# Editing a minibinder against a SUF system protein

The binder covers a mixed surface on the FeS assembly SUF system protein from Flavobacteriaceae. Aromatic and aliphatic side chains from strands and helices lie beside a proline-rich loop, with acidic groups scattered among them.

Target sequence: MENLEKENQIIDQLKMVYDPEIPVNVYDLGLIYDCKILAEDRVEILMTLTSPSCAMAGMIVDEVRERVSELDFIKKTTVELTWDPPWDKILMSDEALLLLGFM

Starting design, a 92-residue minibinder: GPPPMSLAEARRRLRELLAEAEEAYRRGEVSEKVLRYFRRLAAEDFDEEELRAAEEELREVYRRYRDEPFPARFLLYKAYVAFEPARRAAAQ

Modelled complex:
Amino acid sequence: MENLEKENQIIDQLKMVYDPEIPVNVYDLGLIYDCKILAEDRVEILMTLTSPSCAMAGMIVDEVRERVSELDFIKKTTVELTWDPPWDKILMSDEALLLLGFM
Amino acid sequence: GPPPMSLAEARRRLRELLAEAEEAYRRGEVSEKVLRYFRRLAAEDFDEEELRAAEEELREVYRRYRDEPFPARFLLYKAYVAFEPARRAAAQ
């Protein structure tokens, strides 16, 4: 479907953004809670971090916004950071769990 | 540890999530099978042992559906989190 294809392209961009402390991209870490594709080529991303005390939070949020905005079909990207609900390792992909030694 | 959240509070949160799932279903954002799962969760009268079983079931359901569009997987995760405070209280 068209929106599923758009979602997949957004995911590809998210996989280019890495957590500064954990060598896994933000999508595979499960940091992306929601991605809404809205009218007028707008995208809203809701995300979290593994810890609310992350000093690099602003830089990660900015990189997510910039990477997603590189897509031709997107006119505007907004990114909201939240810690509710808090992140949990169940959100990690199987690849991330294996890489980090949880499997 | 922190004060436990009651099973009643967890059930209340699940009913709120069911309402969200119903709305998402009407928008075509979640499947009927995901909606039926939320209806079952909201209707159950869990005791402590059933709560632990429900947590494990919910972990497997989340992993099975993590490739679903974002609305469905986020709803399932919120349901998983809704059980955690009650589970800690039951374990202590």
């Amino acid at each position: 479907m068209e929106n599923l294809e758009k979602e997949n392209q957004i995911i590809d961009q998210l996989k280019m953004v890495y957590d500064p402390e954990i060598p896994v991209n933000v999508y595979d870490l499960g940091l992306i809670y929601d991605c809404k594709i809205l009218a007028e080529d707008r995208v809203e991303i809701l995300m979290t971090l593994t810890s609310p005390s992350c000093a690099m939070a602003g830089m990660i949020v900015d990189e997510v916004r910039e990477r997603v905005s590189e897509l031709d079909f997107i006119k505007k990207t907004t990114v909201e950071l939240t810690w509710d609900p808090p992140w949990d390792k169940i959100l990690m992909s199987d690849e991330a769990l294996l890489l980090l030694g949880f499997m | 540890g922190p004060p436990p959240m009651s099973l009643a509070e967890a059930r209340r949160r699940l009913r709120e999530l069911l309402a969200e799932a119903e709305e998402a279903y009407r928008r075509g954002e979640v499947s009927e099978k995901v909606l039926r799962y939320f209806r079952r969760l909201a209707a159950e009268d869990f005791d402590e042992e059933e709560l632990r079983a429900a947590e494990e079931e919910l972990r497997e359901v989340y992993r099975r559906y993590r490739d679903e569009p974002f609305p469905a997987r986020f709803l399932l995760y919120k349901a998983y989190v809704a059980f955690e405070p009650a589970r800690r209280a039951a374990a202590q």

All structures and binding effects here come from computation rather than measurement.

The binder's fourth helix supplies most of the starting interface through F70, R73, F74, Y77, Y80 and V81. From helix 3, R59 and Y62 lean against target I90, while binder R63 and the following loop's R66 form salt bridges with target D94.

## Trial 1

Y77->L/K78->Q, in helix 4, ranks far below the starting design. Binder Y77 lies against target Y33, P85, D88, I90 and L91 and hydrogen-bonds to the backbone of P86 and D88, whereas binder K78 only grazes target P85. The variant cannot be placed reliably. Losing the ring and hydroxyl is the likelier cause, though the edits are not separated.

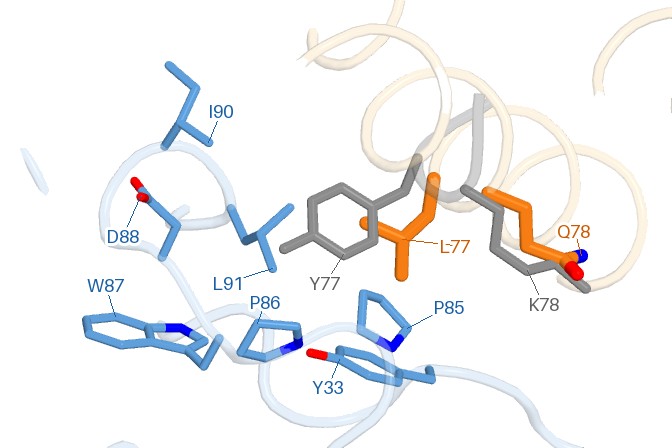
Y77->L/K78->Q, with old side chains gray, new ones orange, and target residues including Y33, P85 and D88 blue. The close-ups each come from a single predicted structure, whose polar contacts are dashed; a bond that most other predictions lack is treated as absent in the text.

## Trial 2

R73->M/F74->V also ranks much worse than the start. On helix 4, R73 hydrogen-bonds to target Y27, and binder F74 rests on target Y33, L46 and P85. No dependable pose emerges after the change. Methionine cannot donate that bond and valine has less reach than phenylalanine, so either could be responsible.

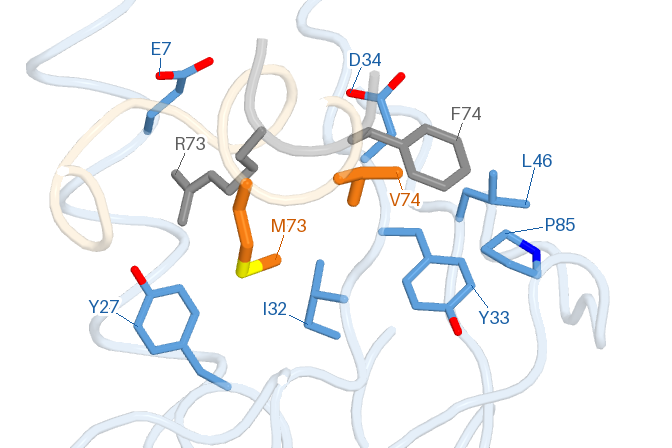
R73->M/F74->V beside target Y27, Y33, L46 and P85.

## Trial 3

R59->Q/F74->W scores above the start and becomes the running best. In helix 3, Q59 keeps the arginine's contact with target I90. Binder W74 retains target Y33, L46 and P85 and extends to D34. Nearby, binder F70 gives up target Y33 but gains a backbone hydrogen bond to target E7, and binder Y80 settles against target D88. The broader indole plausibly covers this patch better, although the gain belongs to the pair.

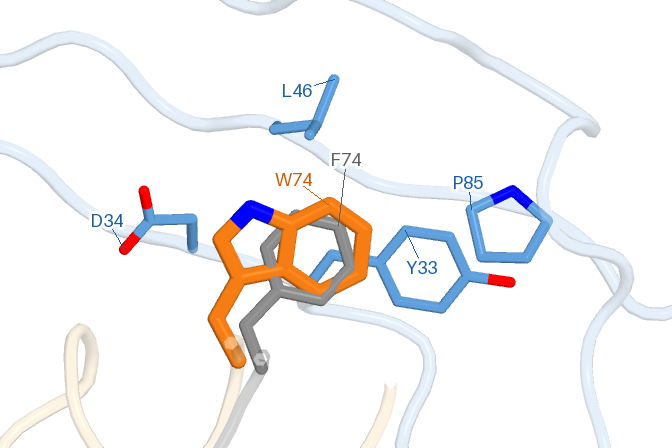
F74->W among target Y33, D34, L46 and P85.

## Trial 4

P69->I/Y80->L ranks far lower than the running best. Binder P69, in the loop before helix 4, only brushes target L4 and E7. Binder Y80 lies against target D88 and I90 and hydrogen-bonds to the aspartate. The variant's placement is uncertain; a looser loop or the missing aromatic ring could explain the drop.

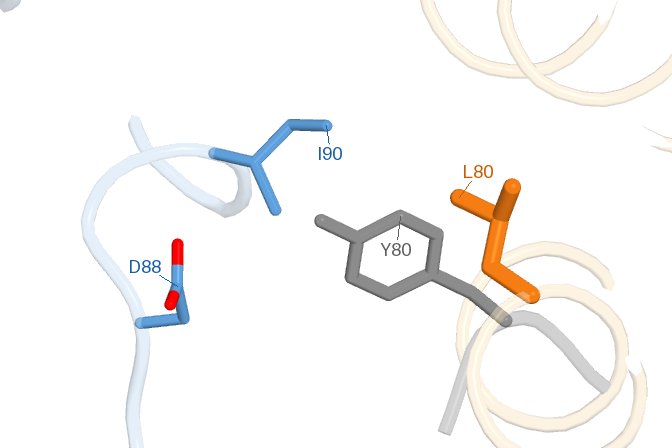
Y80->L beside target D88 and I90.

## Trial 5

R73->S/Y80->F is computed to be strongly unfavorable, and yields no trustworthy pose. Serine is probably too short to replace the arginine against target Y27. Phenylalanine preserves the ring that meets target D88 and I90 but lacks the hydroxyl. With both changed, we cannot say that the hydroxyl matters.

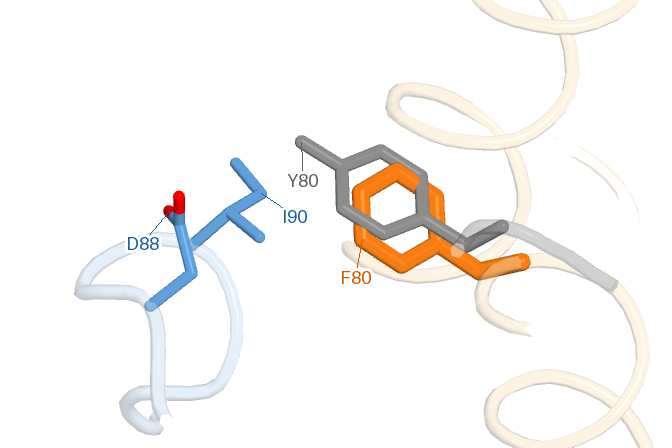
Y80->F with target D88 and I90.

## Trial 6

W74->R alone scores far below the running best. The indole's contacts with target Y33, D34, L46 and P85 give way to an unresolved pose. Arginine might seem a good partner for target D34, but this largely nonpolar patch appears to favor a broad ring over a flexible, charged chain.

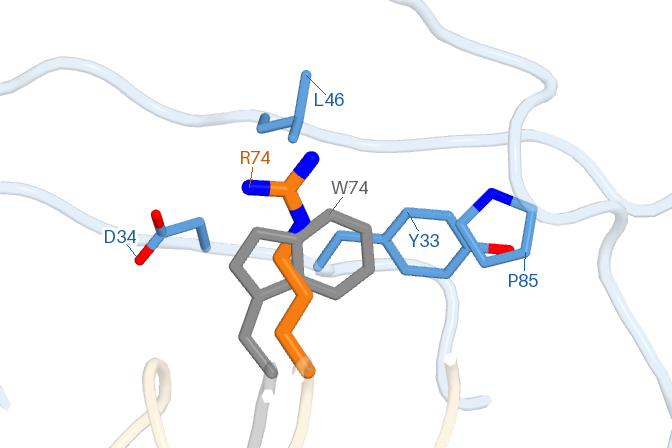
W74->R among target Y33, D34, L46 and P85.

## Trial 7

With F70->H/Y77->A, the design ranks much worse. Binder F70, at the start of helix 4, nestles among target E7, I11, Y27, I32, D34 and C35. Histidine is smaller and more polar, while alanine removes nearly everything binder Y77 offers the target's proline-rich loop. Either loss could account for the lack of a settled pose.

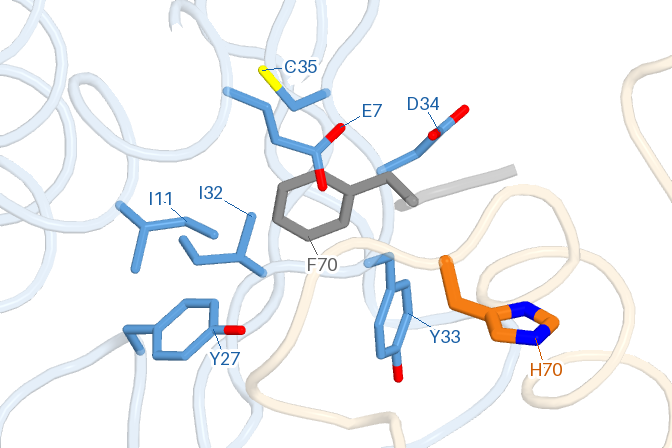
F70->H, with the variant laid onto the earlier design's pose, near target I11, Y27, I32 and C35.

## Trial 8

E56->A/Y77->L ranks far lower than the running best. Position 56, in helix 3, makes no lasting target contact with either side chain. Binder L77 still touches target Y33, P85 and L91, but loses D88, I90 and the hydrogen bonds to the target backbone. Binder Y62 also leaves target I90, and binder Y80 no longer rests against target D88. Hydrophobic bulk alone seems a poor substitute for tyrosine, though E56->A may contribute.

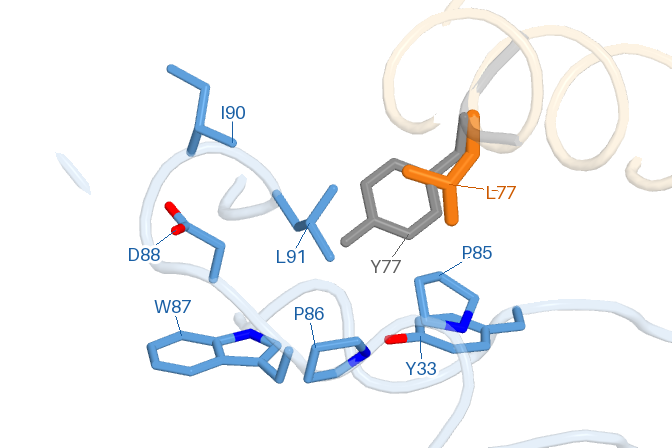
Y77->L with target Y33, P85, P86, D88, I90 and L91.

## Trial 9

The pair R73->M/Y80->R is computed to be highly unfavorable. It removes the binder's hydrogen-bond donor to target Y27 and its ring against target D88 and I90. Arginine could in principle pair with that aspartate, but no reliable pose supports the idea.

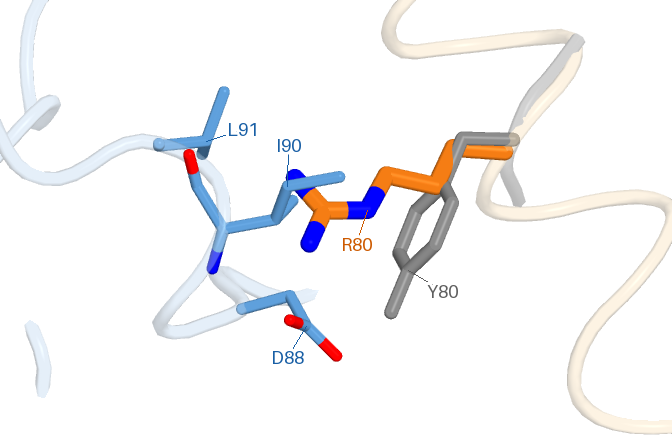
Y80->R, with the variant superimposed on the earlier design's pose, beside target D88, I90 and L91.

## Trial 10

F70->M/Y77->D scores far below the running best, with no clear docking position. A flexible chain replaces the ring against target I11, Y27 and I32, and a short acid replaces the tyrosine beside target D88. Lost packing and charge repulsion are both plausible causes.

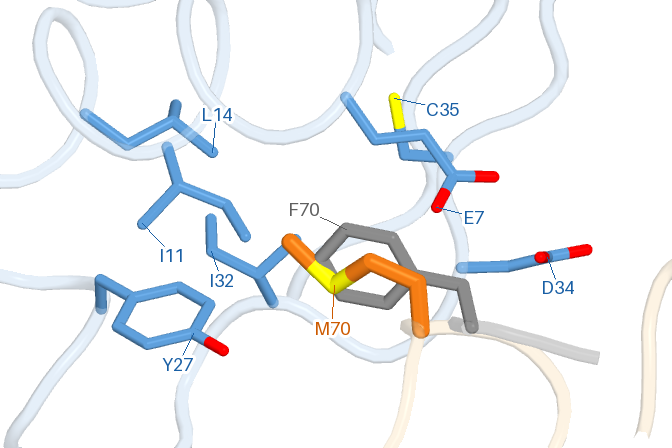
F70->M among target I11, L14, Y27, I32 and C35.

## Trial 11

On its own, Y80->I ranks much worse. The tyrosine's contacts with target D88 and I90 have no clear counterpart, since the variant's pose is uncertain. This isolates binder position 80 as sensitive: a beta-branched side chain may lack the ring's reach, and may suit the helix less well.

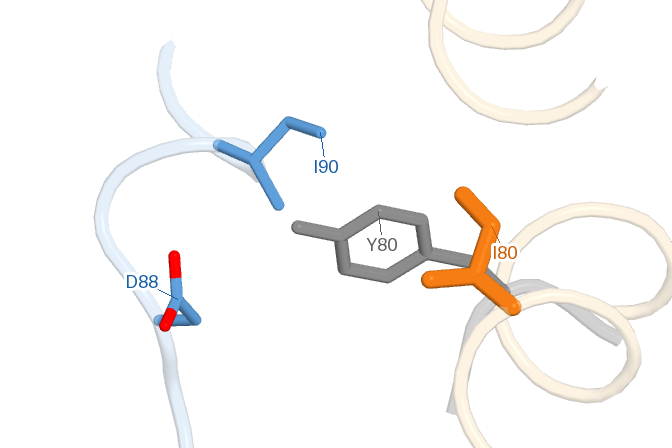
Y80->I next to target D88 and I90.

## Trial 12

F70->R/V81->W ranks far lower than the running best. Binder R70 forms a salt bridge with target E7 and a hydrogen bond to target Y27, but abandons the phenylalanine's packing. Binder R73 loses its own bond to target Y27, and binder R66 loses one to the backbone of target M92. Farther along helix 4, W81 adds target P86 to the valine's contact with P85. The new interactions apparently do not repay those lost.

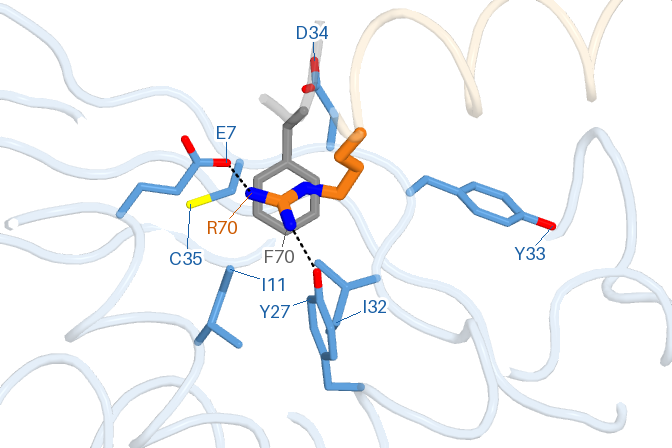
F70->R near target E7, I11, Y27 and I32.

## Trial 13

P71->A/V81->A ranks better, and both helix 4 edits are carried forward. Binder position 71 still only skims target D34, and A81 touches target P85 as valine does. The contacts do not explain the gain. Alanine's preference for helices may help, but neither edit can be credited alone.

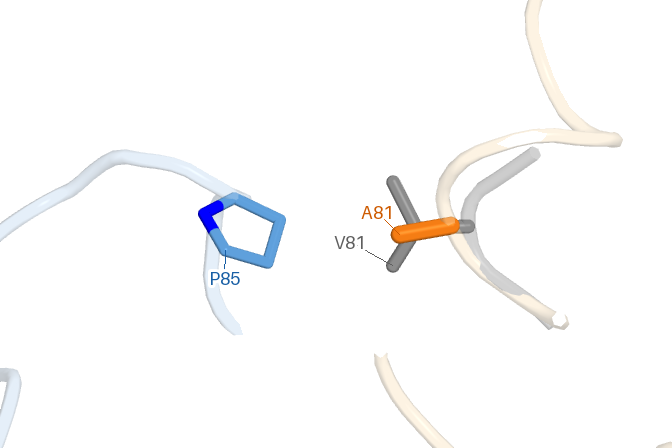
V81->A beside target P85.

## Trial 14

R36->A scores about level with the running best and is not kept. Neither arginine nor alanine at this helix 2 position holds a contact with the target, which fits the neutral result.

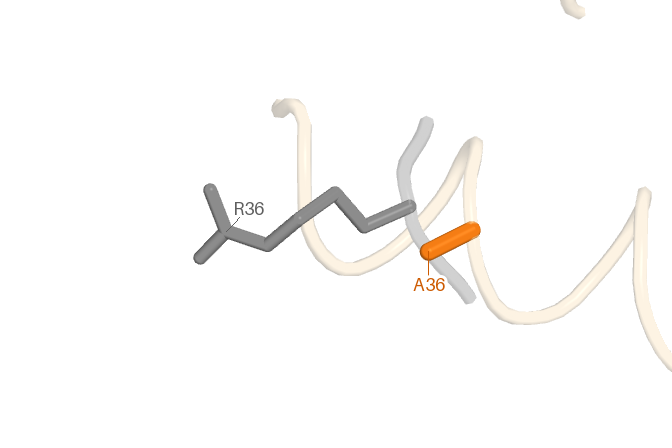
R36->A, with no target residue near enough to draw.

## Trial 15

P69->I/Y80->Q is computed to be very unfavorable, and the binder cannot be positioned with confidence. The loop proline near target L4 and E7 is replaced again. Glutamine can donate a hydrogen bond but offers target D88 and I90 no aromatic face, which may matter, although the loop edit clouds the interpretation.

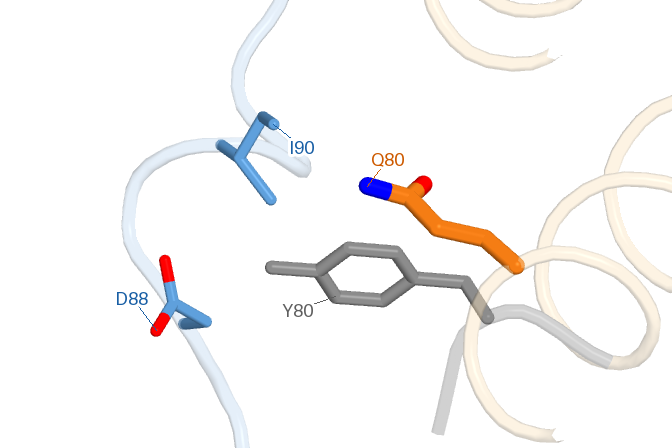
Y80->Q alongside target D88 and I90.

## Trial 16

A10->L ranks higher than the running best and is kept. This helix 1 position has no persistent target contact before or after, so the contacts leave the gain unexplained; leucine might stabilize the binder's own fold. Binder Y80 loses its hydrogen bond to target D88 while staying against D88 and I90, suggesting that its packing matters more than that bond.

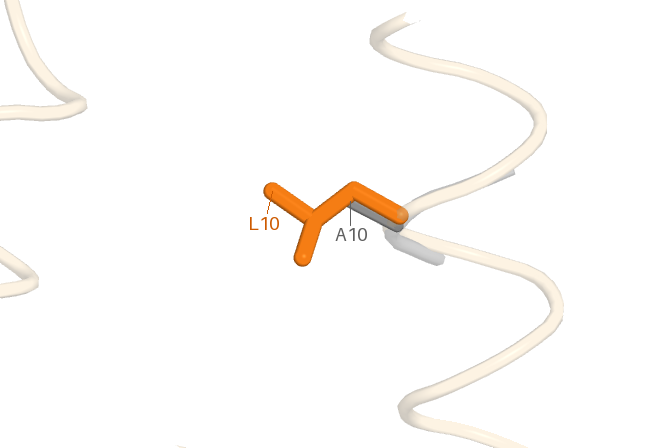
A10->L, with no target residue close enough to show.

## What the target wants

The best design carries A10->L/R59->Q/P71->A/F74->W/V81->A. It ranks far above the start, and its interface is predicted with confidence.

Final sequence: GPPPMSLAELRRRLRELLAEAEEAYRRGEVSEKVLRYFRRLAAEDFDEEELRAAEEELQEVYRRYRDEPFAARWLLYKAYAAFEPARRAAAQ

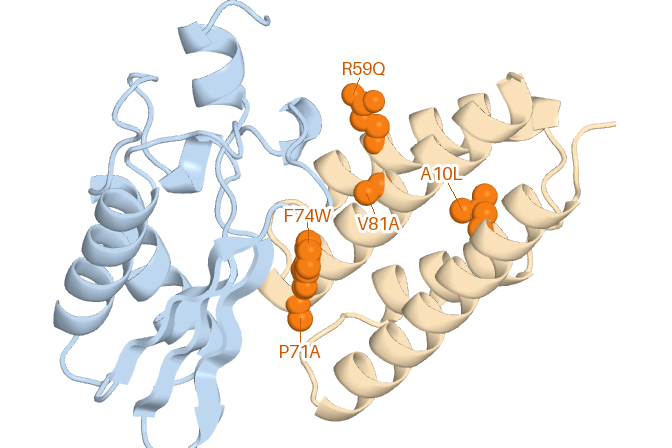
The final complex, with the target pale blue, the binder pale orange and side chains that differ from the start as orange spheres.

The predictions favor an aromatic stripe along binder helix 4. Phenylalanine at 70 fits among target I11, Y27, I32 and C35, and tryptophan at 74 spans target Y33, D34, L46 and P85. Tyrosine at 77 combines packing with hydrogen bonds to the target backbone at P86 and D88, while tyrosine at 80 covers target D88 and I90. Single edits support the choices at binder positions 74 and 80; the evidence at 70 and 77 comes from pairs.

Around the stripe, the favored design keeps binder R73 bonded to target Y27, binder R66 paired with target D94, and binder Q59 and Y62 against target I90. Alanine suffices at binder position 81, facing target P85. The predictions argue against replacing the rings with small, aliphatic or charged side chains, even where a nearby target acid offers a salt bridge.